Designing a nanobody against an ArsR family regulator

The target is an ArsR family transcriptional regulator from Candidatus Lokiarchaeota archaeon.

Target sequence: MQTSRKLARLFSALSDETRIQILKLLDDGELTVNDIRDVIGTSLPAISYQLRILSSADLVKYDKRGRKKFFRISDAHVKKILNQGLIHVGEELMDDDSELEIVA

Starting nanobody, numbered sequentially along the chain: EVQLVESGGGVVQPGGSLRLSCAASGSVGTIRVMAWYRQAPGKQRELVALITRSGFIMSADSVKGRFTISRVNAKDTVYLQMNSLRPEDTALYYCYMIIRRRYDTPNYWGQGTLVTVSS

Modelled complex:
Amino acid sequence: MQTSRKLARLFSALSDETRIQILKLLDDGELTVNDIRDVIGTSLPAISYQLRILSSADLVKYDKRGRKKFFRISDAHVKKILNQGLIHVGEELMDDDSELEIVA
Amino acid sequence: EVQLVESGGGVVQPGGSLRLSCAASGSVGTIRVMAWYRQAPGKQRELVALITRSGFIMSADSVKGRFTISRVNAKDTVYLQMNSLRPEDTALYYCYMIIRRRYDTPNYWGQGTLVTVSS
Repeated sequence: MQTSRKLARLFSALSDETRIQILKLLDDGELTVNDIRDVIGTSLPAISYQLRILSSADLVKYDKRGRKKFFRISDAHVKKILNQGLIHVGEELMDDDSELEIVA
Repeated sequence: EVQLVESGGGVVQPGGSLRLSCAASGSVGTIRVMAWYRQAPGKQRELVALITRSGFIMSADSVKGRFTISRVNAKDTVYLQMNSLRPEDTALYYCYMIIRRRYDTPNYWGQGTLVTVSS
């Protein structure tokens, strides 16, 4: 029962396109709120609100360094959940190290 | 100091193609995000496309199916292949990178390369 409620809250937090995009941005490392705002293209309060929802569901966490908060995905299980969802709904994952032929 | 070196801009007819490239030079650490932005006269700078180190891509709806972003991590270089160019793609295109270091979080912009699509 308690586990089912926690799981429902986790998927509820994942049920938003913007929050999925934030998680995808964080998949390979940490970013600040300003970095995420610059990429997503909305206001700082809007991004902070989305991060608060993700944090309350333990999907992201942050470390402070000086005056900045550096957000990251909470753990490897969150990354695995996201990837399995992408496989199920999408047809392919992007290759992390895919390269174009480069003639120097 | 990190410097972004852009190339590939120019003048092209509608329907044509251009390939932009941007390389980071200097003491470059891990580059988390590589991106292209553009700014047309009288408009705000907008994201064209980005690619993360893991390969996650976002692009503006106006360029989907026509522009392809890619990166070569070993060369700290990002590319933008622009096909089926239209006059509304005319803009100054900026390379942008998010780099993470232990004690700072520098973000870098290129100087811009001009793309003009006209007959």

Every structure and outcome described here is a computational prediction, and none has been measured.

1. What happens on changing the binder's isoleucine 98 to proline, in CDR3? Result: The design comes out far behind the starting one in the prediction. Ile98 rests against the target's Leu31 and Asp35, whereas with proline the complex cannot be placed reliably. Proline has less reach and no backbone NH, so it may both remove packing and distort the base of the loop.

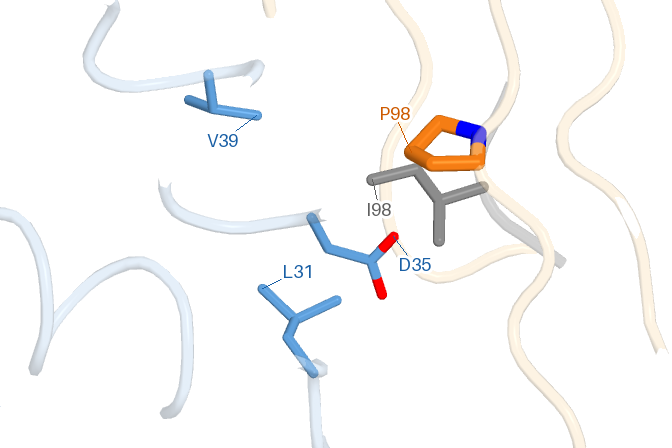
Isoleucine 98 to proline, laid onto the earlier pose, with the old side chain gray, the new one orange and the target's Leu31, Asp35 and Val39 blue. In every panel, a dashed line is a polar contact in that particular model; some don't hold up in repeat predictions, and the text doesn't count them.

2. How does changing asparagine 107 to aspartate, also in CDR3, affect the design? Result: In the prediction it falls far behind. Asn107 hydrogen-bonds to the target's Asp35, and the variant has no dependable binding arrangement. The substitution probably replaces a hydrogen-bond donor with a charge that Asp35 and nearby Asp38 repel.

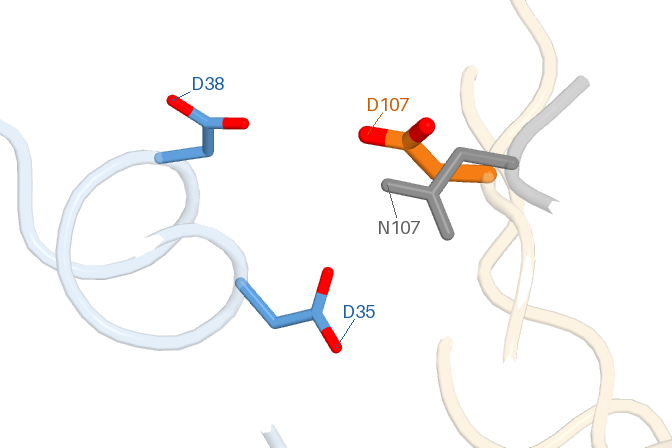
Asparagine 107 to aspartate, with the target's Asp35 and Asp38.

3. What follows from changing glycine 55 to aspartate in CDR2? Result: The prediction puts the two designs about level. Gly55 only grazes the target's Met94, and aspartate finds no lasting partner. The binder shifts and its Arg53 stops packing against the target's Asp28, at little apparent cost.

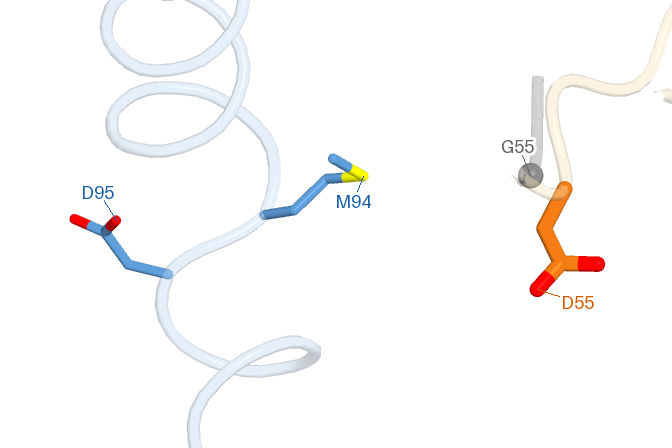
Glycine 55 to aspartate, with the target's Met94 and Asp95.

4. Does changing arginine 53 to lysine in CDR2 matter? Result: This design comes out roughly even in the prediction. Although the binder moves, lysine keeps both the backbone hydrogen bond and the packing with the target's Asp28. Arginine's particular charged tip seems dispensable.

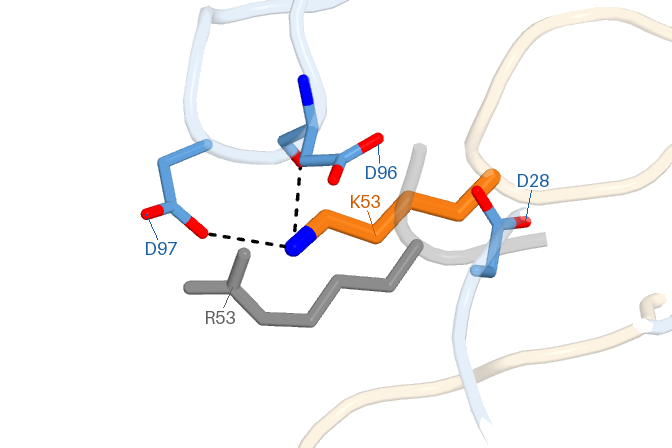
Arginine 53 to lysine, with the target's Asp28, Asp96 and Asp97.

5. What is the effect of changing isoleucine 57 to valine in CDR2? Result: Neither design pulls ahead in the prediction. Ile57 has no consistent target contact, while valine meets the target's Ala104. The binder's Arg19 gains a salt bridge to the target's Glu101, and its Val72 packs against the same residue. These contacts with the target's tail apparently add little.

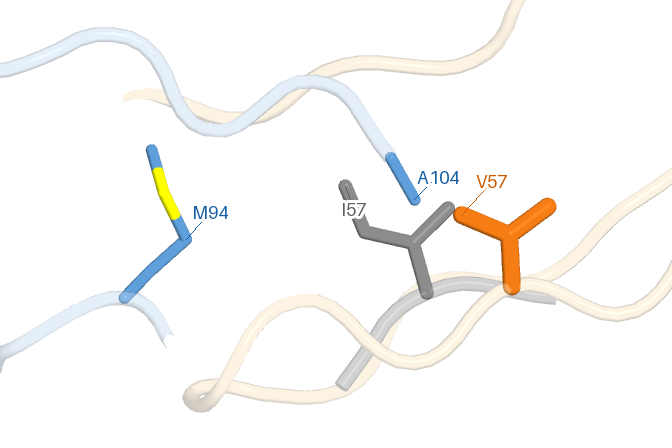
Isoleucine 57 to valine, with the target's Met94 and Ala104.

6. How does the design fare on changing serine 54 to isoleucine in CDR2? Result: It comes out behind in the prediction. Ser54 lies against the target's Asp28 and hydrogen-bonds to it through the backbone, but with isoleucine the binder's position becomes uncertain. A bulky, branched hydrocarbon probably fits poorly in this close, polar contact.

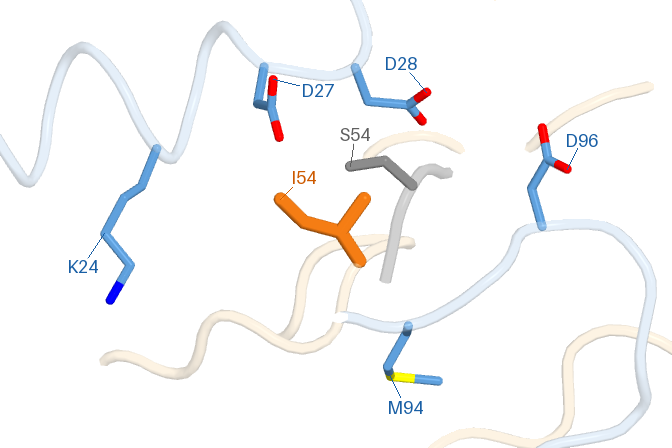
Serine 54 to isoleucine, with target residues including Lys24, Asp27 and Asp28.

7. What about changing glycine 55 to arginine? Result: The prediction shows essentially a tie. The faint contact with the target's Met94 goes, and arginine makes no stable replacement. The binder also loses Arg53's packing on the target's Asp28 and Met58's on its Ile40. Since neither charge helps at position 55, this side chain likely contributes little.

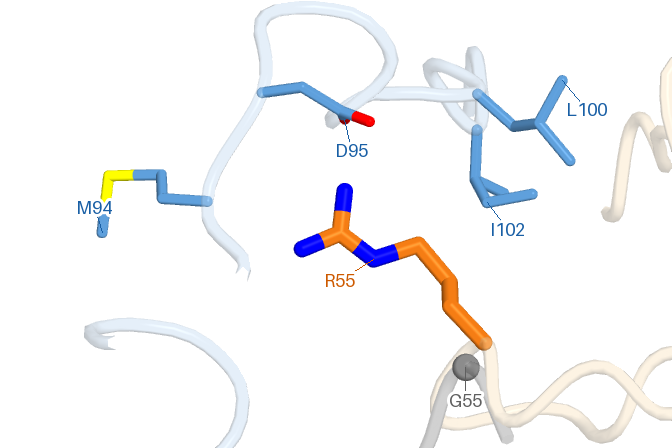
Glycine 55 to arginine, with the target's Met94, Asp95, Leu100 and Ile102.

8. What comes of changing tyrosine 96 to alanine at the start of CDR3? Result: The design drops behind in the prediction. Tyr96 just brushes the target's Asp38, yet alanine leaves the complex poorly defined. So light a contact hardly explains the loss, and the ring may also support neighboring binder residues.

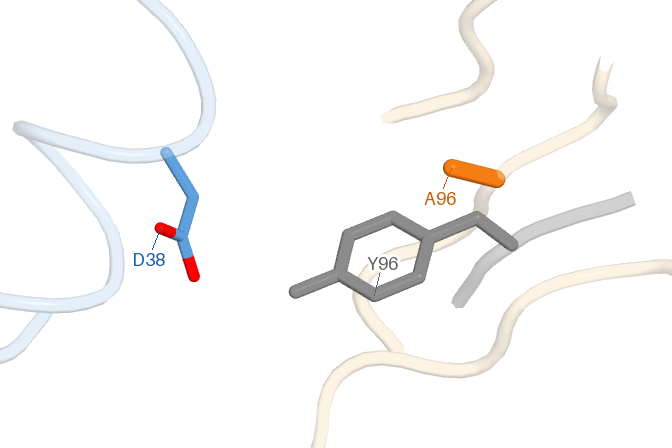
Tyrosine 96 to alanine, with the target's Asp38.

9. Where does changing methionine 58 to tryptophan in CDR2 leave the design? Result: It lands far behind in the prediction. Met58 fits against the target's helical residues Gln21 and Ile40, and no reliable complex emerges with tryptophan. A flexible chain can follow this surface, whereas a rigid double ring is probably too large.

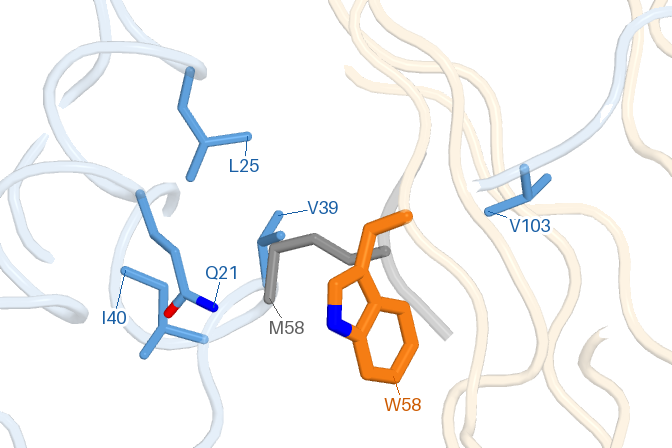
Methionine 58 to tryptophan, with target residues including Gln21, Leu25, Val39 and Ile40.

10. What does changing tyrosine 103 to aspartate in CDR3 do? Result: The design comes out ahead in the prediction and becomes the best design so far. Tyr103 has no regular partner, while aspartate lightly touches the target's Arg65 and Phe70. The binder's Arg102 gains a backbone hydrogen bond to that arginine, and its Asp104 forms a salt bridge with the target's Lys68. Added negative charge may draw the loop toward this basic patch. That seems to outweigh the loss of three binder contacts: Arg53 packing on the target's Asp28, Ile98 packing on Leu31, and Asn107 hydrogen-bonding to Asp35.

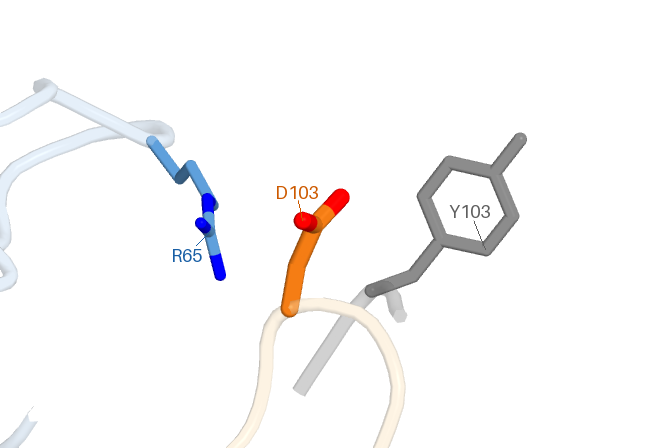
Tyrosine 103 to aspartate, with the target's Arg65.

11. With Asp103 carried forward, what happens on changing aspartate 104 to glutamate in CDR3? Result: The prediction places it level with the best design so far. The longer side chain gives up the salt bridge to the target's Lys68 and only skims Phe70. The binder's Arg102 loses its bond to the target's Arg65, while its Tyr96 gains one to Asp38, which may compensate.

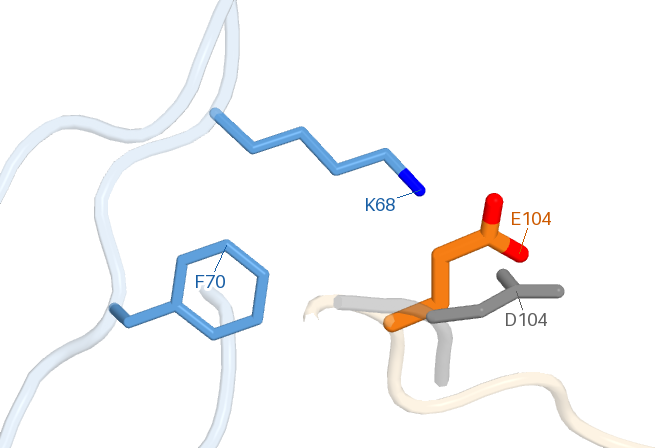
Aspartate 104 to glutamate, with the target's Lys68 and Phe70.

12. How does changing isoleucine 57 to tryptophan turn out? Result: This one trails in the prediction, with no well-defined complex. Ile57 has no persistent target contact to lose, so the contacts do not explain it. Since valine is tolerated, tryptophan's bulk may be the problem.

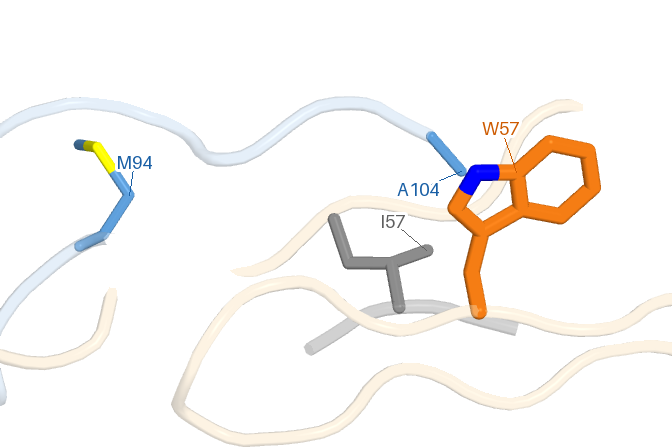
Isoleucine 57 to tryptophan, with the target's Met94 and Ala104.

13. What is the outcome of changing threonine 105 to tryptophan in CDR3? Result: The design comes out behind in the prediction. Thr105 lightly touches the target's Thr32, Asp35 and Phe70, whereas tryptophan packs against Glu30 and Phe70. The binder shifts, adding packing from its Arg32 to the target's Asp28 and from its Ile98 to Leu31. However, the bond from its Arg102 to the target's Arg65 disappears. The large ring may gain contact at the expense of the loop's overall fit.

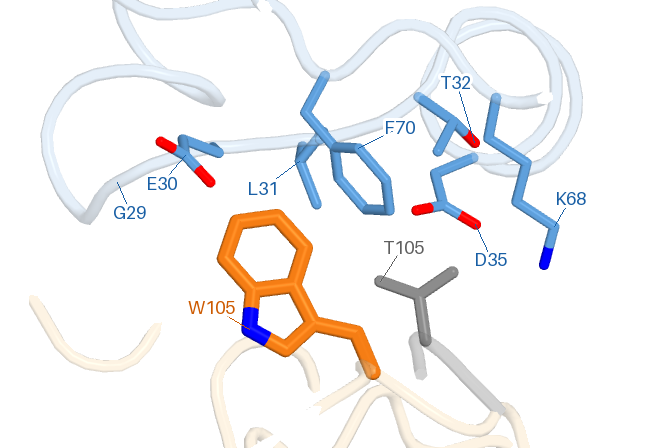
Threonine 105 to tryptophan, with target residues including Glu30, Thr32, Asp35 and Phe70.

14. Does changing isoleucine 98 to valine make a difference? Result: The prediction puts it behind the best design so far. Ile98 now packs against the target's Asp35, and with one carbon fewer the complex is no longer placed with confidence. Together with the proline design, this suggests that isoleucine's full reach matters.

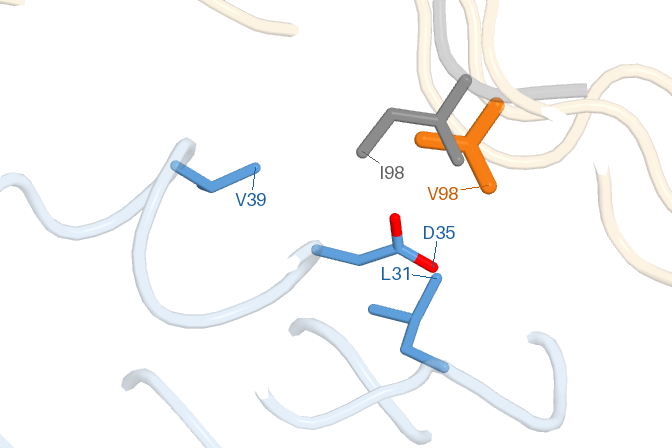
Isoleucine 98 to valine, with the target's Leu31, Asp35 and Val39.

15. What follows from changing phenylalanine 56 to glutamine in CDR2? Result: It falls behind in the prediction. Phe56 covers the target's Gln21, Lys24 and Leu25. In a shifted complex, glutamine lies against Lys24 and Asp27 and hydrogen-bonds to Asp27 and Asn83. The binder's Ser54 and Ile57 gain hydrogen bonds to the target's Asp27 and Lys24 respectively, and its Met58 reaches Leu25, but its Arg102 releases Arg65. The new polar contacts, which compete with water, probably cannot replace burial of the aromatic ring.

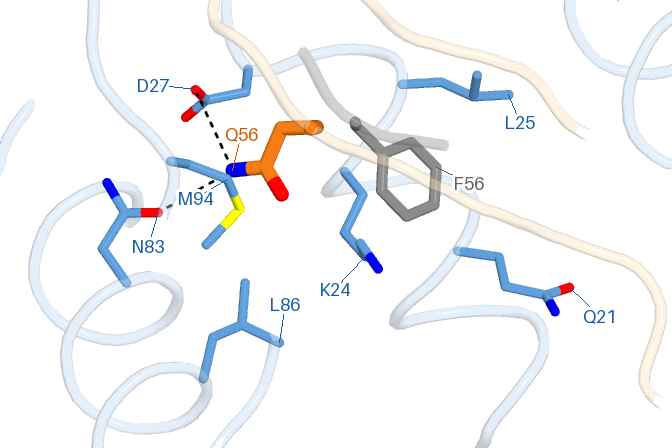
Phenylalanine 56 to glutamine, with target residues including Gln21, Lys24, Leu25, Asp27 and Asn83.

16. How does the design respond to changing arginine 53 to tyrosine? Result: It stays about even in the prediction. The backbone hydrogen bond to the target's Asp28 survives, and the binder's Ser54 adds a bond to the same residue. As with lysine, the backbone appears to do the work at position 53.

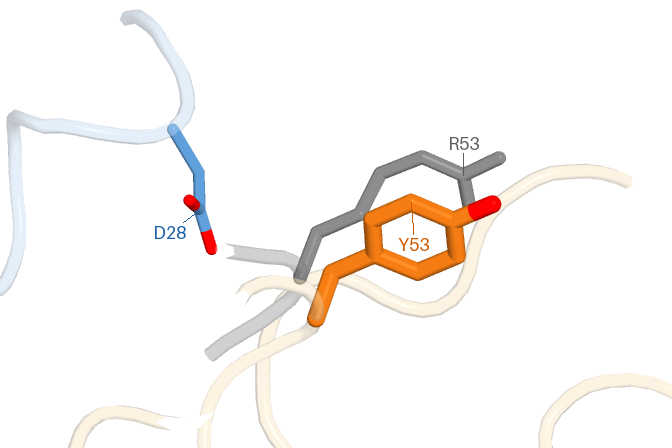
Arginine 53 to tyrosine, with the target's Asp28.

17. What is the effect of changing proline 106 to alanine in CDR3? Result: This design moves ahead in the prediction, and the substitution is kept. Neither residue holds a contact with the target, but the binder repositions. Around the target's Asp28, the binder's Arg32 trades a salt bridge for packing, Thr52 gains a hydrogen bond, and Arg53 gains packing as Ser54 loses it. The binder's Arg102 also loses its bond to the target's Arg65. These exchanges give no clear explanation, though removing proline's constraint may let the loop settle more comfortably.

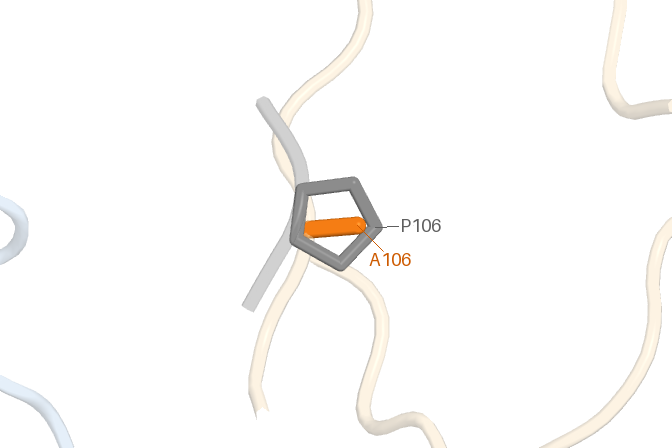
Proline 106 to alanine, with no target residue close enough to be drawn.

18. With Asp103 and Ala106 in place, what comes of changing arginine 100 to histidine in CDR3? Result: The design comes out ahead in the prediction and is retained. Arg100 forms a salt bridge with the target's Glu30 but also sits near its positively charged Arg65. Histidine, shorter and mostly neutral, still packs against Glu30 and hydrogen-bonds to it, probably easing the repulsion. As the binder shifts, its Asp103 packs against the target's Arg65 and its Asn107 bonds to Asp38. The apparent costs are that Asp103 approaches the like-charged Glu30 and the binder's Arg53 stops packing on the target's Asp28.

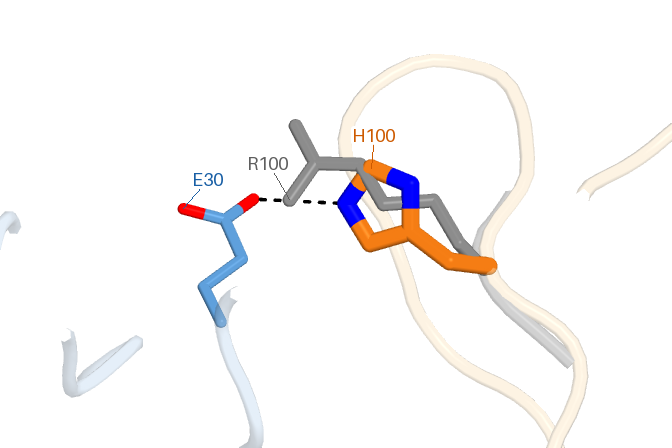
Arginine 100 to histidine, with the old binder laid onto the new pose and the target's Glu30 drawn.

The best design overall combines tyrosine 103 to aspartate, proline 106 to alanine and arginine 100 to histidine. It comes out far ahead of the start in the prediction, with a confidently modelled interface.

Final sequence: EVQLVESGGGVVQPGGSLRLSCAASGSVGTIRVMAWYRQAPGKQRELVALITRSGFIMSADSVKGRFTISRVNAKDTVYLQMNSLRPEDTALYYCYMIIHRRDDTANYWGQGTLVTVSS

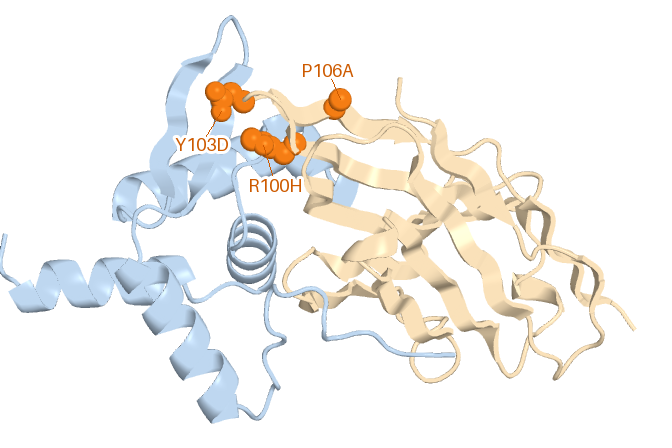
The whole final complex, with the target pale blue, the binder pale orange and the side chains that differ from the start as orange spheres.

Against the target's helices, the predictions favor well-fitted hydrophobic side chains on the binder: Phe56 on Gln21, Lys24 and Leu25, Met58 on Gln21 and Ile40, and Ile98 on Asp35. The binder's Leu50 also covers the target's Val39, though no substitution tests it. At the target's Asp28, the binder uses Arg32 and the backbone of positions 53 and 54. Position 53 accepts varied side chains, while 54 seems to prefer a small polar one.

The target's Asp35 and Asp38 appear to suit neutral hydrogen-bond donors, supplied by the binder's Thr105, Tyr96 and Asn107, with Tyr37 bonding to the Asp38 backbone. Near the target's Arg65 and Lys68, the predictions favor acidic residues at binder positions 103 and 104. They also prefer histidine to arginine at 100, facing the target's Glu30, and alanine to proline at 106.

In the binder, the predictions argue against negative charge at 107, tryptophan at 57, 58 or 105, isoleucine at 54, glutamine at 56, and shorter side chains at 96 or 98. Extra contacts alone do not reliably put a design ahead.